A glutamate on a loop, with an arginine on one side and an aspartate on the other, marked this site on a GNAT superfamily N-acetyltransferase from Streptosporangiaceae. The binder was an antibody Fv. Everything said here about structures and binding came from computational prediction, not measurement.

The target: MTPTEPASPPQSVPPAGEEPRPAPEVRPASIRDAALLARLNDFVHSVHARNRPDVFRSGAAHAELVPIFETHLAREDVRAFVAHLAGRPVGYALAVIADRPGDALVRPRTFVILEHLAVDPRAARTGVATALVEAVRTAGGREGCSSLLTDVWDFNADARAFYEAAGFTPMRHILERSI

The starting antibody, numbered sequentially along each chain: VH: DVQLQESGPSLVKPSQTLSLTCSVTGDSISSSSWSWIRKFPGNRLEYMGYVRDEEQIFYNPSLKSRISITRDTSKNQYYLDLNSVTTEDTATYYCANLLRAYWGQGTLVTVSA VL: DIVLTQSPATLSVTPGNSVSLSCRASQSVDKYLHWYQQKSHESPRLLIKAATTLQSGIPSRFSGSGSGTDFTLSINSVETEDFGMYFCQQSLGELKTFGGGTKLEIK

In silico complex, binder last:
């Protein structure tokens, strides 16, 4: 699966004098959530497929995606989360715990890689993406990870803005040139 | 320093339930996957299943009608119950966390009349 | 179920010589294949994770290679402490499976 991106930018607070909207509720995902994650994946995959159709396929059948998500969720190094807003599932995150032993040139590291982040556009600016990233960060911390990594495609300015506001800084750049 | 220690009876009669406890020190069982694995006479290893949280439990299909793996995070322990045992269930039973490469010492359980 | 077939079942070697142990999977397990050593009356010890990653504290004479269905554990210049059982284990799916083992013994 390709690296993920959030669907939402930060949102203004409710007007003074009103009760705040319900906070997103985040829970761990299990293999039983594979079909749900496959459906939610379209919120981010459709953006990738629209922007880079030379890289990303479109139109995959749901039945083809479910086994792929089942395989991901079966791995012991995967941590996944589903977010609900007012009882409705609106997003998910999928992350992988990576343990690099290092060598003569590179120090050993344990880190968590956020591979998928998808949020229903109708839940934009409700804190869902932030809550999912925080759940991933917390899970990584419990596993002894020193950092949280993610890839973001350059065409997705909204995702880049979200990650910057969430405290991410660029680590490396992948550059592309035609032959 | 993380330690896993199996405890329970070393002898169980056929048709009874084999019940084992894994006590974990030096790490919390509230995250990660915690497994039971057994080694039969003749060195064959069989994965029995894992528990992560109440929503992520897996049992080997060959055992699915007989096995239960549960946990008590307040005691930092997790448990194996294997029902209706036969002499073919005689094995050394290990608790383990495969992702982190933690294994208990193993406990031999003999099933005989 | 994913079946892991290890060969040979027994490997006799003089200390100082090098050996290779084979593990073949009945279907691709990608890189999710791990190697363990188990000596008499001890619990398994992880040597190689994800086909090639040498674990901390494991001597550099151990190495792993392969992906998909064919995997090899190599031991350069076997030492007397290396004798014992070696198992491969896959973690592609929820049902983990182990190979039948290779006994490494002194010639």
């Amino acid at each position: 699966m390709t690296p993920t991106e959030p669907a939402s930018p930060p949102q203004s607070v409710p007007p003074a004098g009103e009760e705040p909207r319900p906070a997103p509720e985040v829970r761990p995902a299990s293999i039983r959530d594979a079909a749900l994650l496959a459906r939610l994946n379209d919120f981010v995959h459709s953006v990738h497929a629209r922007n880079r159709p030379d890289v990303f396929r479109s139109g995959a059948a749901h039945a083809e995606l479910v086994p792929i998500f089942e395989t991901h969720l079966a791995r012991e190094d995967v941590r996944a989360f589903v977010a609900h807003l007012a009882g409705r599932p609106v997003g998910y995150a999928l992350a992988v715990i990576a343990d690099r032993p290092g060598d003569a040139l590179v120090r050993p590291r344990t880190f968590v890689i956020l591979e998928h982040l998808a949020v229903d556009p109708r839940a934009a600016r409700t804190g869902v993406a932030t809550a999912l990233v925080e759940a991933v960060r917390t899970a990584g911390g419990r596993e002894g990870c020193s950092s949280l990594l993610t890839d973001v495609w350059d065409f997705n300015a909204d995702a880049r803005a979200f990650y910057e506001a969430a405290g991410f800084t660029p680590m490396r750049h992948i550059l592309e040139r035609s032959i | 320093d993380v330690q896993l220690q199996e405890s329970g009876p070393s002898l169980v009669k056929p048709s009874q339930t084999l019940s084992l406890t894994c006590s974990v020190t030096g790490d919390s069982i509230s995250s990660s996957s915690w497994s039971w694995i057994r080694k039969f006479p003749g060195n064959r290893l069989e994965y029995m299943g894992y528990v992560r949280d109440e929503e992520q439990i897996f049992y080997n299909p060959s055992l699915k009608s007989r096995i239960s793996i549960t946990r008590d995070t307040s005691k930092n322990q997790y448990y194996l119950d294997l029902n209706s045992v036969t002499t073919e269930d005689t094995a050394t039973y290990y608790c383990a966390n495969l992702l982190r490469a933690y294994w208990g010492q193993g406990t031999l359980v003999t099933v005989s009349a | 179920d994913i079946v892991l077939t290890q060969s040979p079942a027994t490997l006799s070697v003089t200390p100082g010589n090098s050996v290779s142990l084979s593990c073949r999977a009945s279907q691709s397990v990608d890189k999710y294949l791990h190697w363990y050593q188990q000596k008499s009356h001890e619990s398994p010890r992880l040597l190689i994770k994800a086909a090639t990653t040498l674990q901390s504290g494991i001597p550099s004479r151990f190495s792993g290679s392969g992906s998909g269905t064919d995997f090899t554990l190599s031991i350069n210049s076997v030492e007397t402490e290396d004798f014992g059982m070696y198992f491969c284990q896959q973690s592609l799916g929820e049902l983990k499976t182990f190979g039948g083992g290779t006994k490494l013994e002194i010639k």

That glutamate was the target's Glu76, and both antibody chains touched it. Each mutant was built on, and compared with, the incumbent, the best design up to that point.

## Mutant 1

Heavy-chain Leu99→Ile came with light-chain Tyr32→Ser. The leucine, in CDR-H3, had hydrogen-bonded through its backbone to target Glu76 and rested against Asp77; the tyrosine, in CDR-L1, had lain against target Arg75. Computed binding went down, and the starting design stayed. No reliable pose emerged, and either substitution could have been responsible.

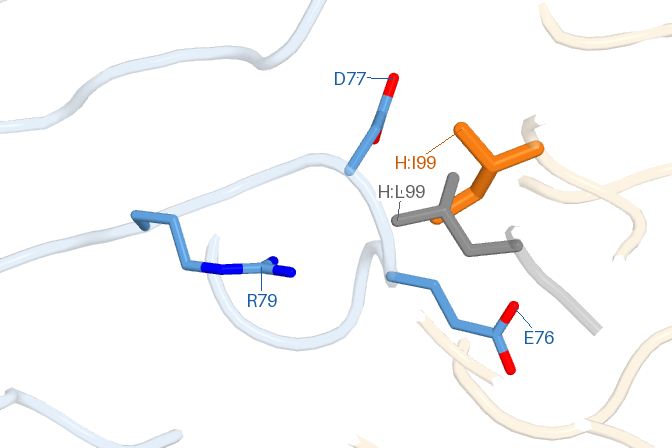
Heavy-chain Leu99→Ile near target Glu76, Asp77 and Arg79, with the old side chain gray, the new one orange and target residues blue. These views use one predicted model apiece and draw its polar contacts as dashes; the text counts only contacts that most of the models share.

## Mutant 2

Heavy-chain Arg52→Trp replaced a CDR-H2 residue that only grazed target Arg75 and Val78. Computed binding fell, so the substitution was dropped. The antibody could not be placed with confidence; perhaps a rigid ring fitted less easily than a flexible arginine.

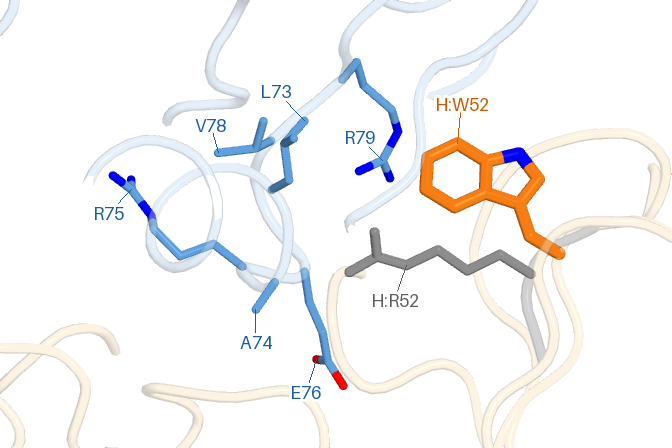
Heavy-chain Arg52→Trp beside target residues Leu73 through Arg79.

## Mutant 3

Heavy-chain Arg52→Asn put a small amide in the same lightly touching position. Down went computed binding, again with an uncertain pose, and arginine stayed. Bulk alone could not explain both results, so arginine's reach or charge may have mattered.

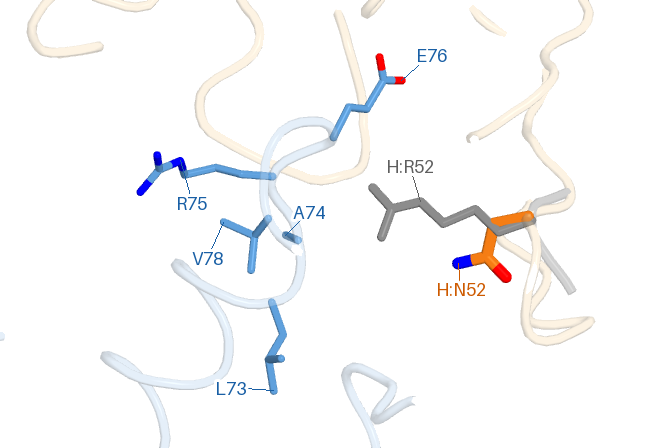
Heavy-chain Arg52→Asn, laid onto the earlier pose, beside target Leu73 through Val78.

## Mutant 4

Heavy-chain Leu99→Asn altered, on its own, the residue against target Glu76 and Asp77. It lowered computed binding and was discarded. With no dependable pose to inspect, I can only infer that leucine's particular nonpolar shape suited this spot, which would fit the isoleucine result too.

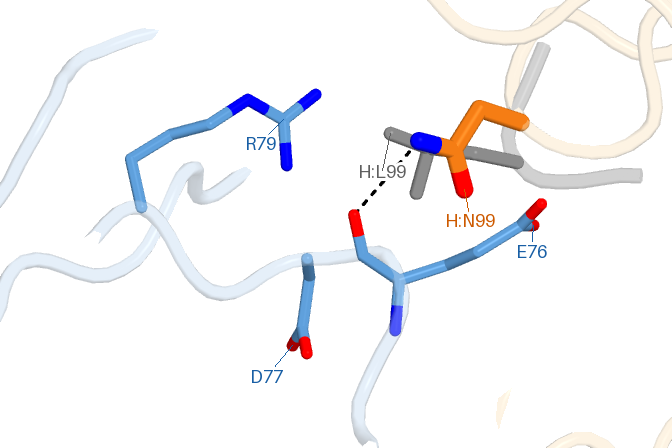
Heavy-chain Leu99→Asn near target Glu76, Asp77 and Arg79.

## Mutant 5

Heavy-chain Ser30→Leu changed a CDR-H1 residue with no consistent target contact. Computed binding went up, making this the incumbent. The leucine had no consistent contact either, so the contacts left the gain unexplained.

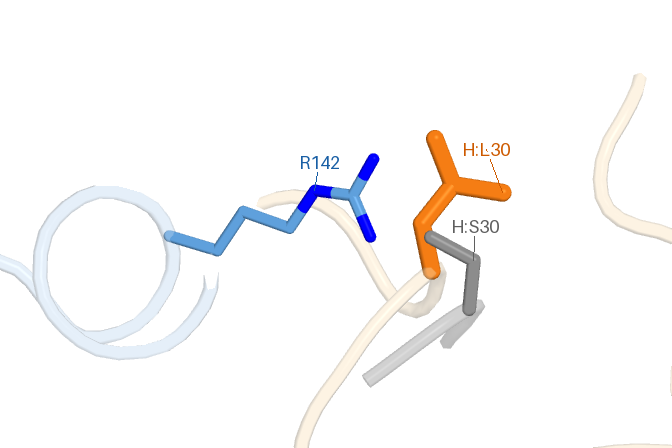
Heavy-chain Ser30→Leu with target Arg142.

## Mutant 6

Light-chain Gly93→Pro fell in CDR-L3, where the glycine just brushed target Ala74. Computed binding dropped sharply, and glycine stayed. No convincing pose remained. Proline restricts the backbone, and may have denied this loop a shape that glycine allowed.

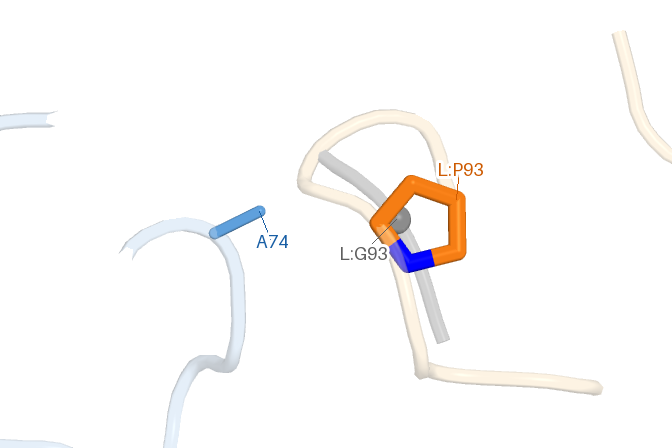
Light-chain Gly93→Pro beside target Ala74.

## Mutant 7

Light-chain Tyr32→Asp was paired with light-chain Glu94→Leu. The tyrosine had lain against target Arg75 and hydrogen-bonded to it, while the glutamate had touched target Ala74. Computed binding went far down, and neither was kept. The pose was unresolved. Losing the ring against Arg75 was a plausible cause, as in the first mutant, though neither pair isolated it.

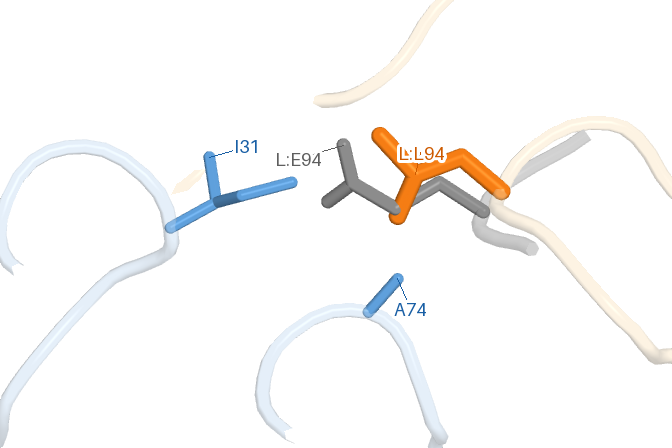
Light-chain Glu94→Leu with target Ile31 and Ala74.

## Mutant 8

Light-chain Lys96→Arg exchanged one positive side chain for another in CDR-L3, against target Glu76. Computed binding rose, and the mutant became the incumbent. Arginine kept that contact and added a hydrogen bond to the backbone of target Ala74, probably because its guanidinium offered more donors over a wider reach. Elsewhere, heavy-chain Ser32 gained a hydrogen bond to target Glu143, and heavy-chain Leu99 met target Ile97.

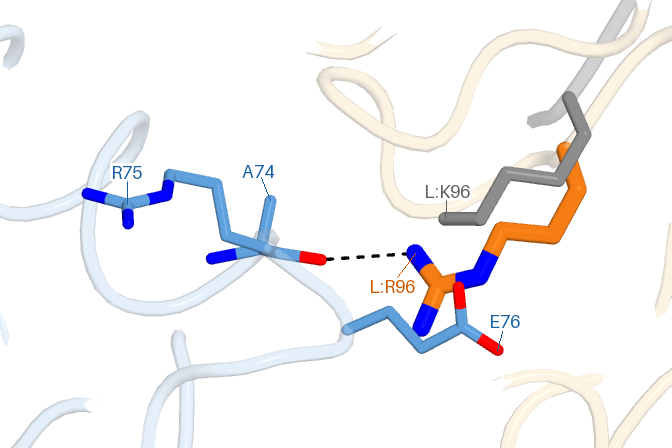
Light-chain Lys96→Arg with target Ala74, Arg75 and Glu76.

## Mutant 9

Heavy-chain Ser32→Gly changed the CDR-H1 residue hydrogen-bonded to target Glu143. The incumbent held, because computed binding went down. Glycine only skimmed target Arg79 and Glu143. Heavy-chain Leu99 lost target Ile97, and heavy-chain Gln56 and Arg100 lost hydrogen bonds to the target's backbone. New contacts at target Ser30 and Ile31 apparently did not compensate in this background.

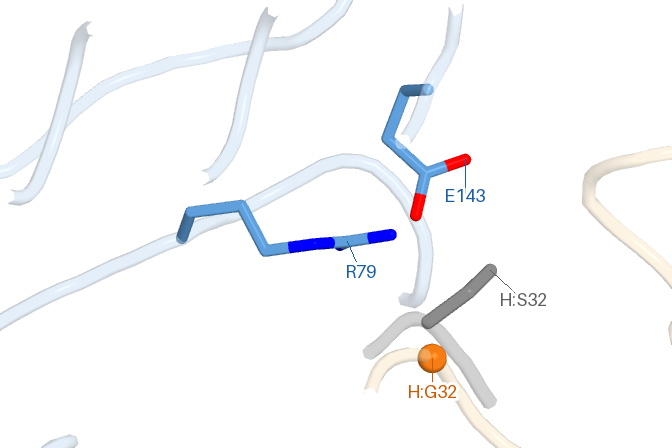
Heavy-chain Ser32→Gly with target Arg79 and Glu143.

## Mutant 10

Heavy-chain Gln56→Asn shortened a CDR-H2 amide that had touched target Pro28 and hydrogen-bonded to the backbone of Ala29. Up went computed binding, and the substitution was carried forward. Asparagine kept the bond and rested on target Ser30. The shorter side chain may have let the loop settle closer, since heavy-chain Arg52 now met target Arg79, heavy-chain Asp53 met target Pro28, and heavy-chain Glu55 formed a salt bridge with target Arg32.

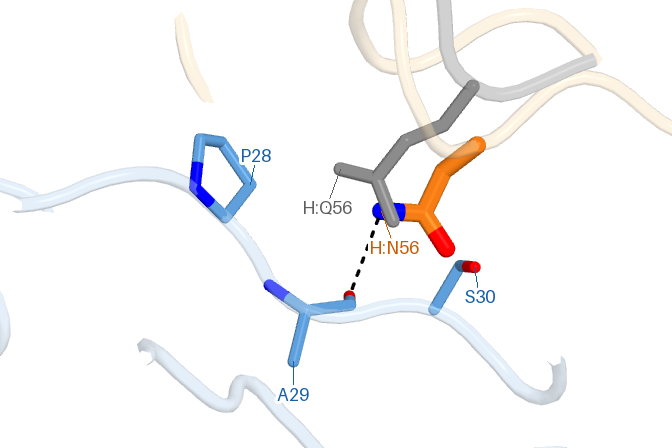
Heavy-chain Gln56→Asn with target Pro28, Ala29 and Ser30.

## Mutant 11

Heavy-chain Asp53→Pro came with heavy-chain Arg100→Gln. The aspartate had touched target Pro28; the arginine, in CDR-H3, had lain against target Glu143 and hydrogen-bonded to the backbone of Arg142 and Glu143. Computed binding plunged, and both were dropped. No trustworthy pose survived. A stiffened CDR-H2, the loss of positive charge beside Glu143, or both could have been the cause.

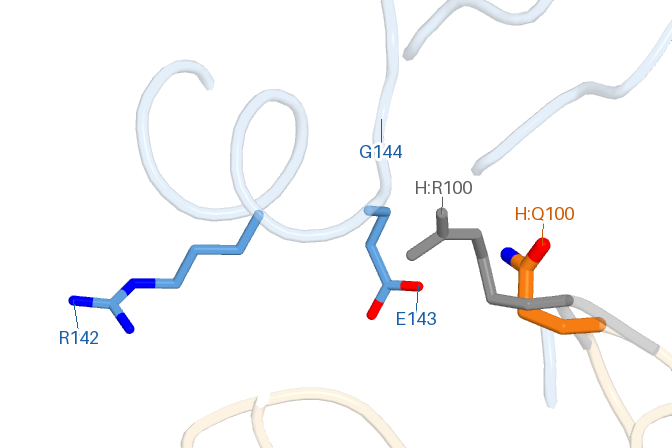
Heavy-chain Arg100→Gln with target Arg142, Glu143 and Gly144.

## Mutant 12

Heavy-chain Ser31→Gly was combined with heavy-chain Glu55→Val. The serine had touched target Arg142, and the glutamate had held target Arg32 through a salt bridge and a backbone hydrogen bond. Computed binding went up, giving a new incumbent. Glycine only grazed target Arg79, Arg142 and Glu143. Valine kept the backbone bond and nestled against target Pro28 and Ser30, while heavy-chain Glu54 also reached Pro28. That packing may have outweighed the salt bridge, although the credit could not be divided between the substitutions.

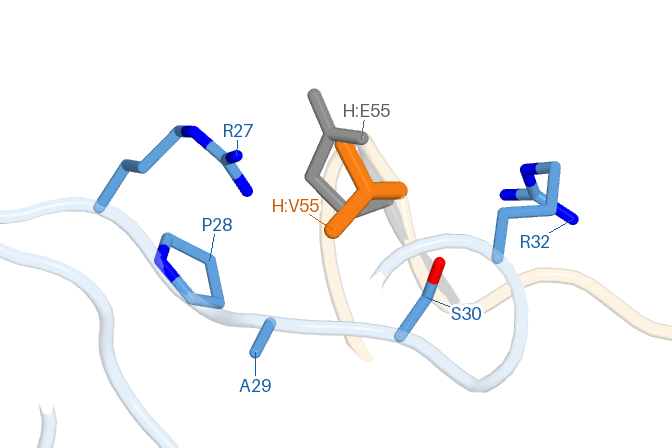
Heavy-chain Glu55→Val with target Arg27 through Ser30, and Arg32.

## Mutant 13

Heavy-chain Asp27→Thr accompanied heavy-chain Ser32→Gly, both in CDR-H1. The aspartate had faintly touched target Arg142, and the serine had hydrogen-bonded to target Glu143. The pair raised computed binding and became the incumbent. Threonine made no lasting contact, glycine skimmed target Arg79 and Glu143, and heavy-chain Arg100 lost its hydrogen bond to the backbone of target Arg142. The contacts did not explain the gain. Since Ser32→Gly alone had hurt earlier, either the threonine or the intervening substitutions probably made the difference.

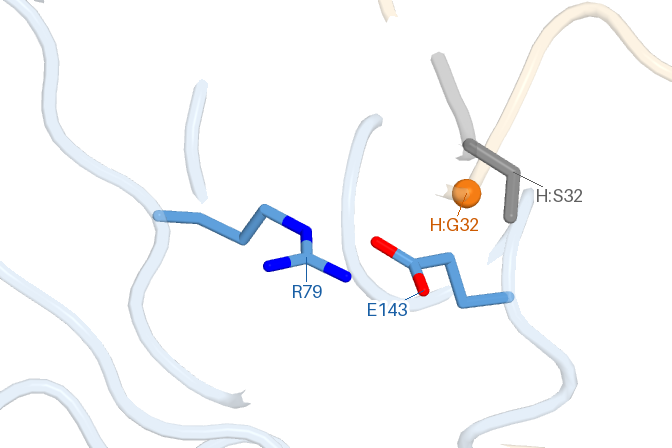
Heavy-chain Ser32→Gly with target Arg79 and Glu143.

## Mutant 14

Light-chain Lys49→Arg changed a framework residue at the fringe of target Asp99. Computed binding held about level, and lysine stayed. Arginine made equally slight contact, presumably too little for the exchange to matter.

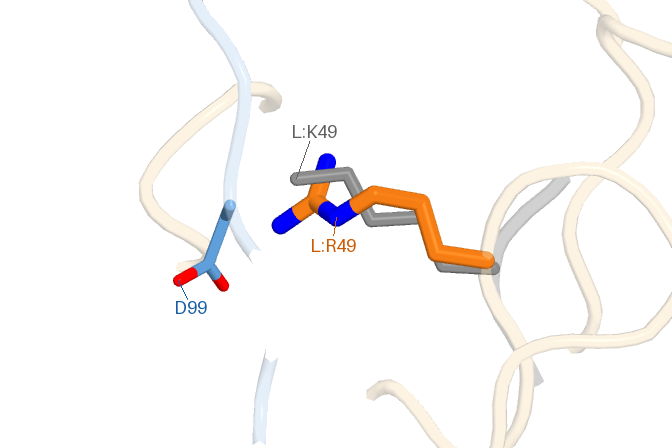
Light-chain Lys49→Arg near target Asp99.

## Mutant 15

Heavy-chain Arg100→Phe came with light-chain Ser56→Ala. The arginine had rested on target Glu143; the serine, in CDR-L2, had brushed target Pro101. Computed binding fell steeply, and neither was retained. The pose could not be pinned down. Both mutants lacking heavy-chain Arg100 suggested a need for positive charge near Glu143, but each carried a second substitution.

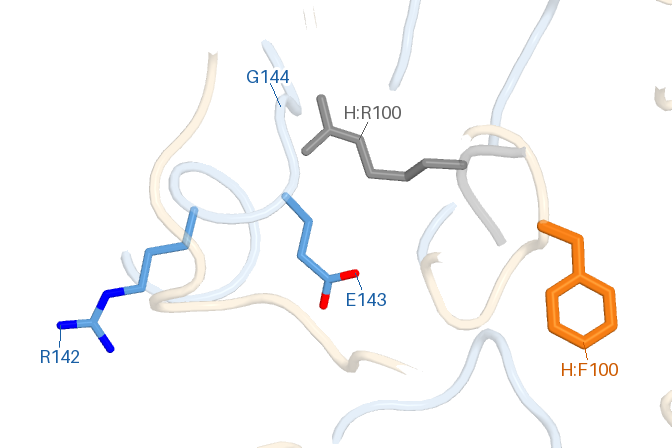
Heavy-chain Arg100→Phe, laid onto the earlier pose, with target Arg142, Glu143 and Gly144.

## Mutant 16

Heavy-chain Arg52→Tyr replaced an arginine that now lay against target Arg79, despite their like charges. Computed binding went a long way down, so the incumbent stood. Tyrosine touched target Pro28 and Arg79, but heavy-chain Asp53, Glu54 and Val55 all lost Pro28. Taken with tryptophan and asparagine, this suggested that arginine helped hold CDR-H2 in a useful shape.

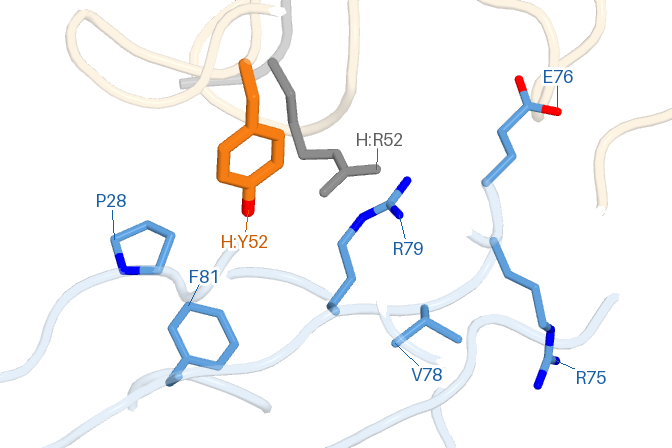
Heavy-chain Arg52→Tyr with target Pro28, Arg75, Glu76, Val78, Arg79 and Phe81.

## Mutant 17

Light-chain Tyr32→His changed the ring that lay against, and hydrogen-bonded to, target Arg75. Computed binding was essentially unchanged, and tyrosine stayed. Histidine kept the packing without the hydrogen bond, suggesting that a ring mattered more than the hydroxyl.

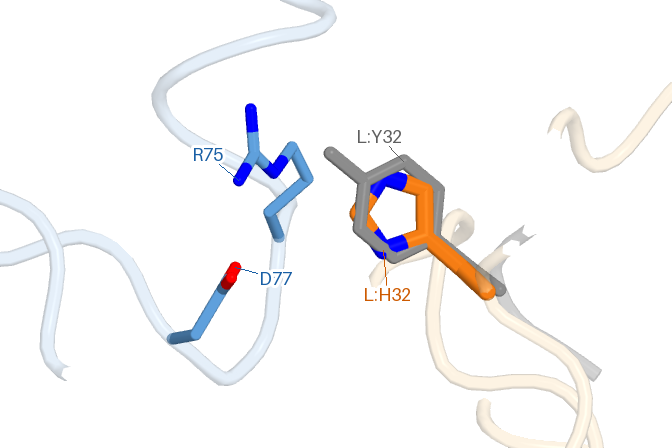
Light-chain Tyr32→His with target Arg75 and Asp77.

## What the target wanted

The best design was mutant 13: VH: DVQLQESGPSLVKPSQTLSLTCSVTGTSILGGSWSWIRKFPGNRLEYMGYVRDEVNIFYNPSLKSRISITRDTSKNQYYLDLNSVTTEDTATYYCANLLRAYWGQGTLVTVSA VL: DIVLTQSPATLSVTPGNSVSLSCRASQSVDKYLHWYQQKSHESPRLLIKAATTLQSGIPSRFSGSGSGTDFTLSINSVETEDFGMYFCQQSLGELRTFGGGTKLEIK

It carried heavy-chain Asp27→Thr, Ser30→Leu, Ser31→Gly, Ser32→Gly, Glu55→Val and Gln56→Asn, plus light-chain Lys96→Arg. Its computed binding stood far above the start, with a confidently predicted interface in which heavy-chain Leu30 now touched target Arg142.

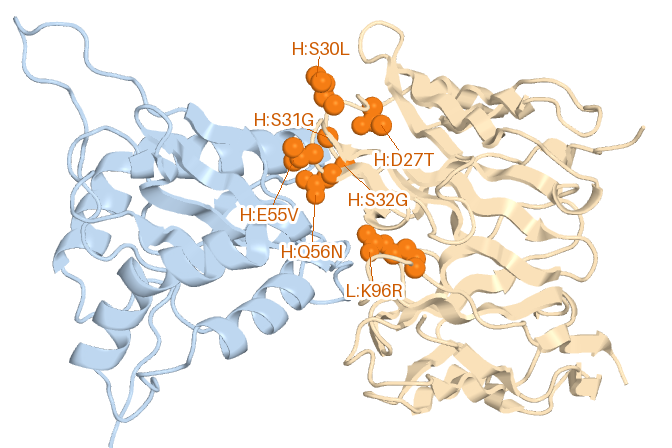
The final complex, target pale blue and antibody pale orange, with side chains that differ from the start as orange spheres.

Around target Ala74 to Asp77, the predictions favored leucine at heavy-chain 99, an aromatic ring at light-chain 32, a flexible glycine at light-chain 93, and an arginine at light-chain 96 able to reach the target's backbone. Against target Pro28 to Arg32, they favored a closely packed CDR-H2, with a short amide at heavy-chain 56 and, less certainly, valine at heavy-chain 55. They also favored arginine at heavy-chain 52, beside target Arg79, and probably at heavy-chain 100, beside target Glu143.

The predictions argued against proline at light-chain 93, asparagine at heavy-chain 99 and, tentatively, small polar residues at light-chain 32. They also cautioned against removing heavy-chain Arg52 merely because it faced a like charge, or judging glycine at heavy-chain 32 apart from its neighbors.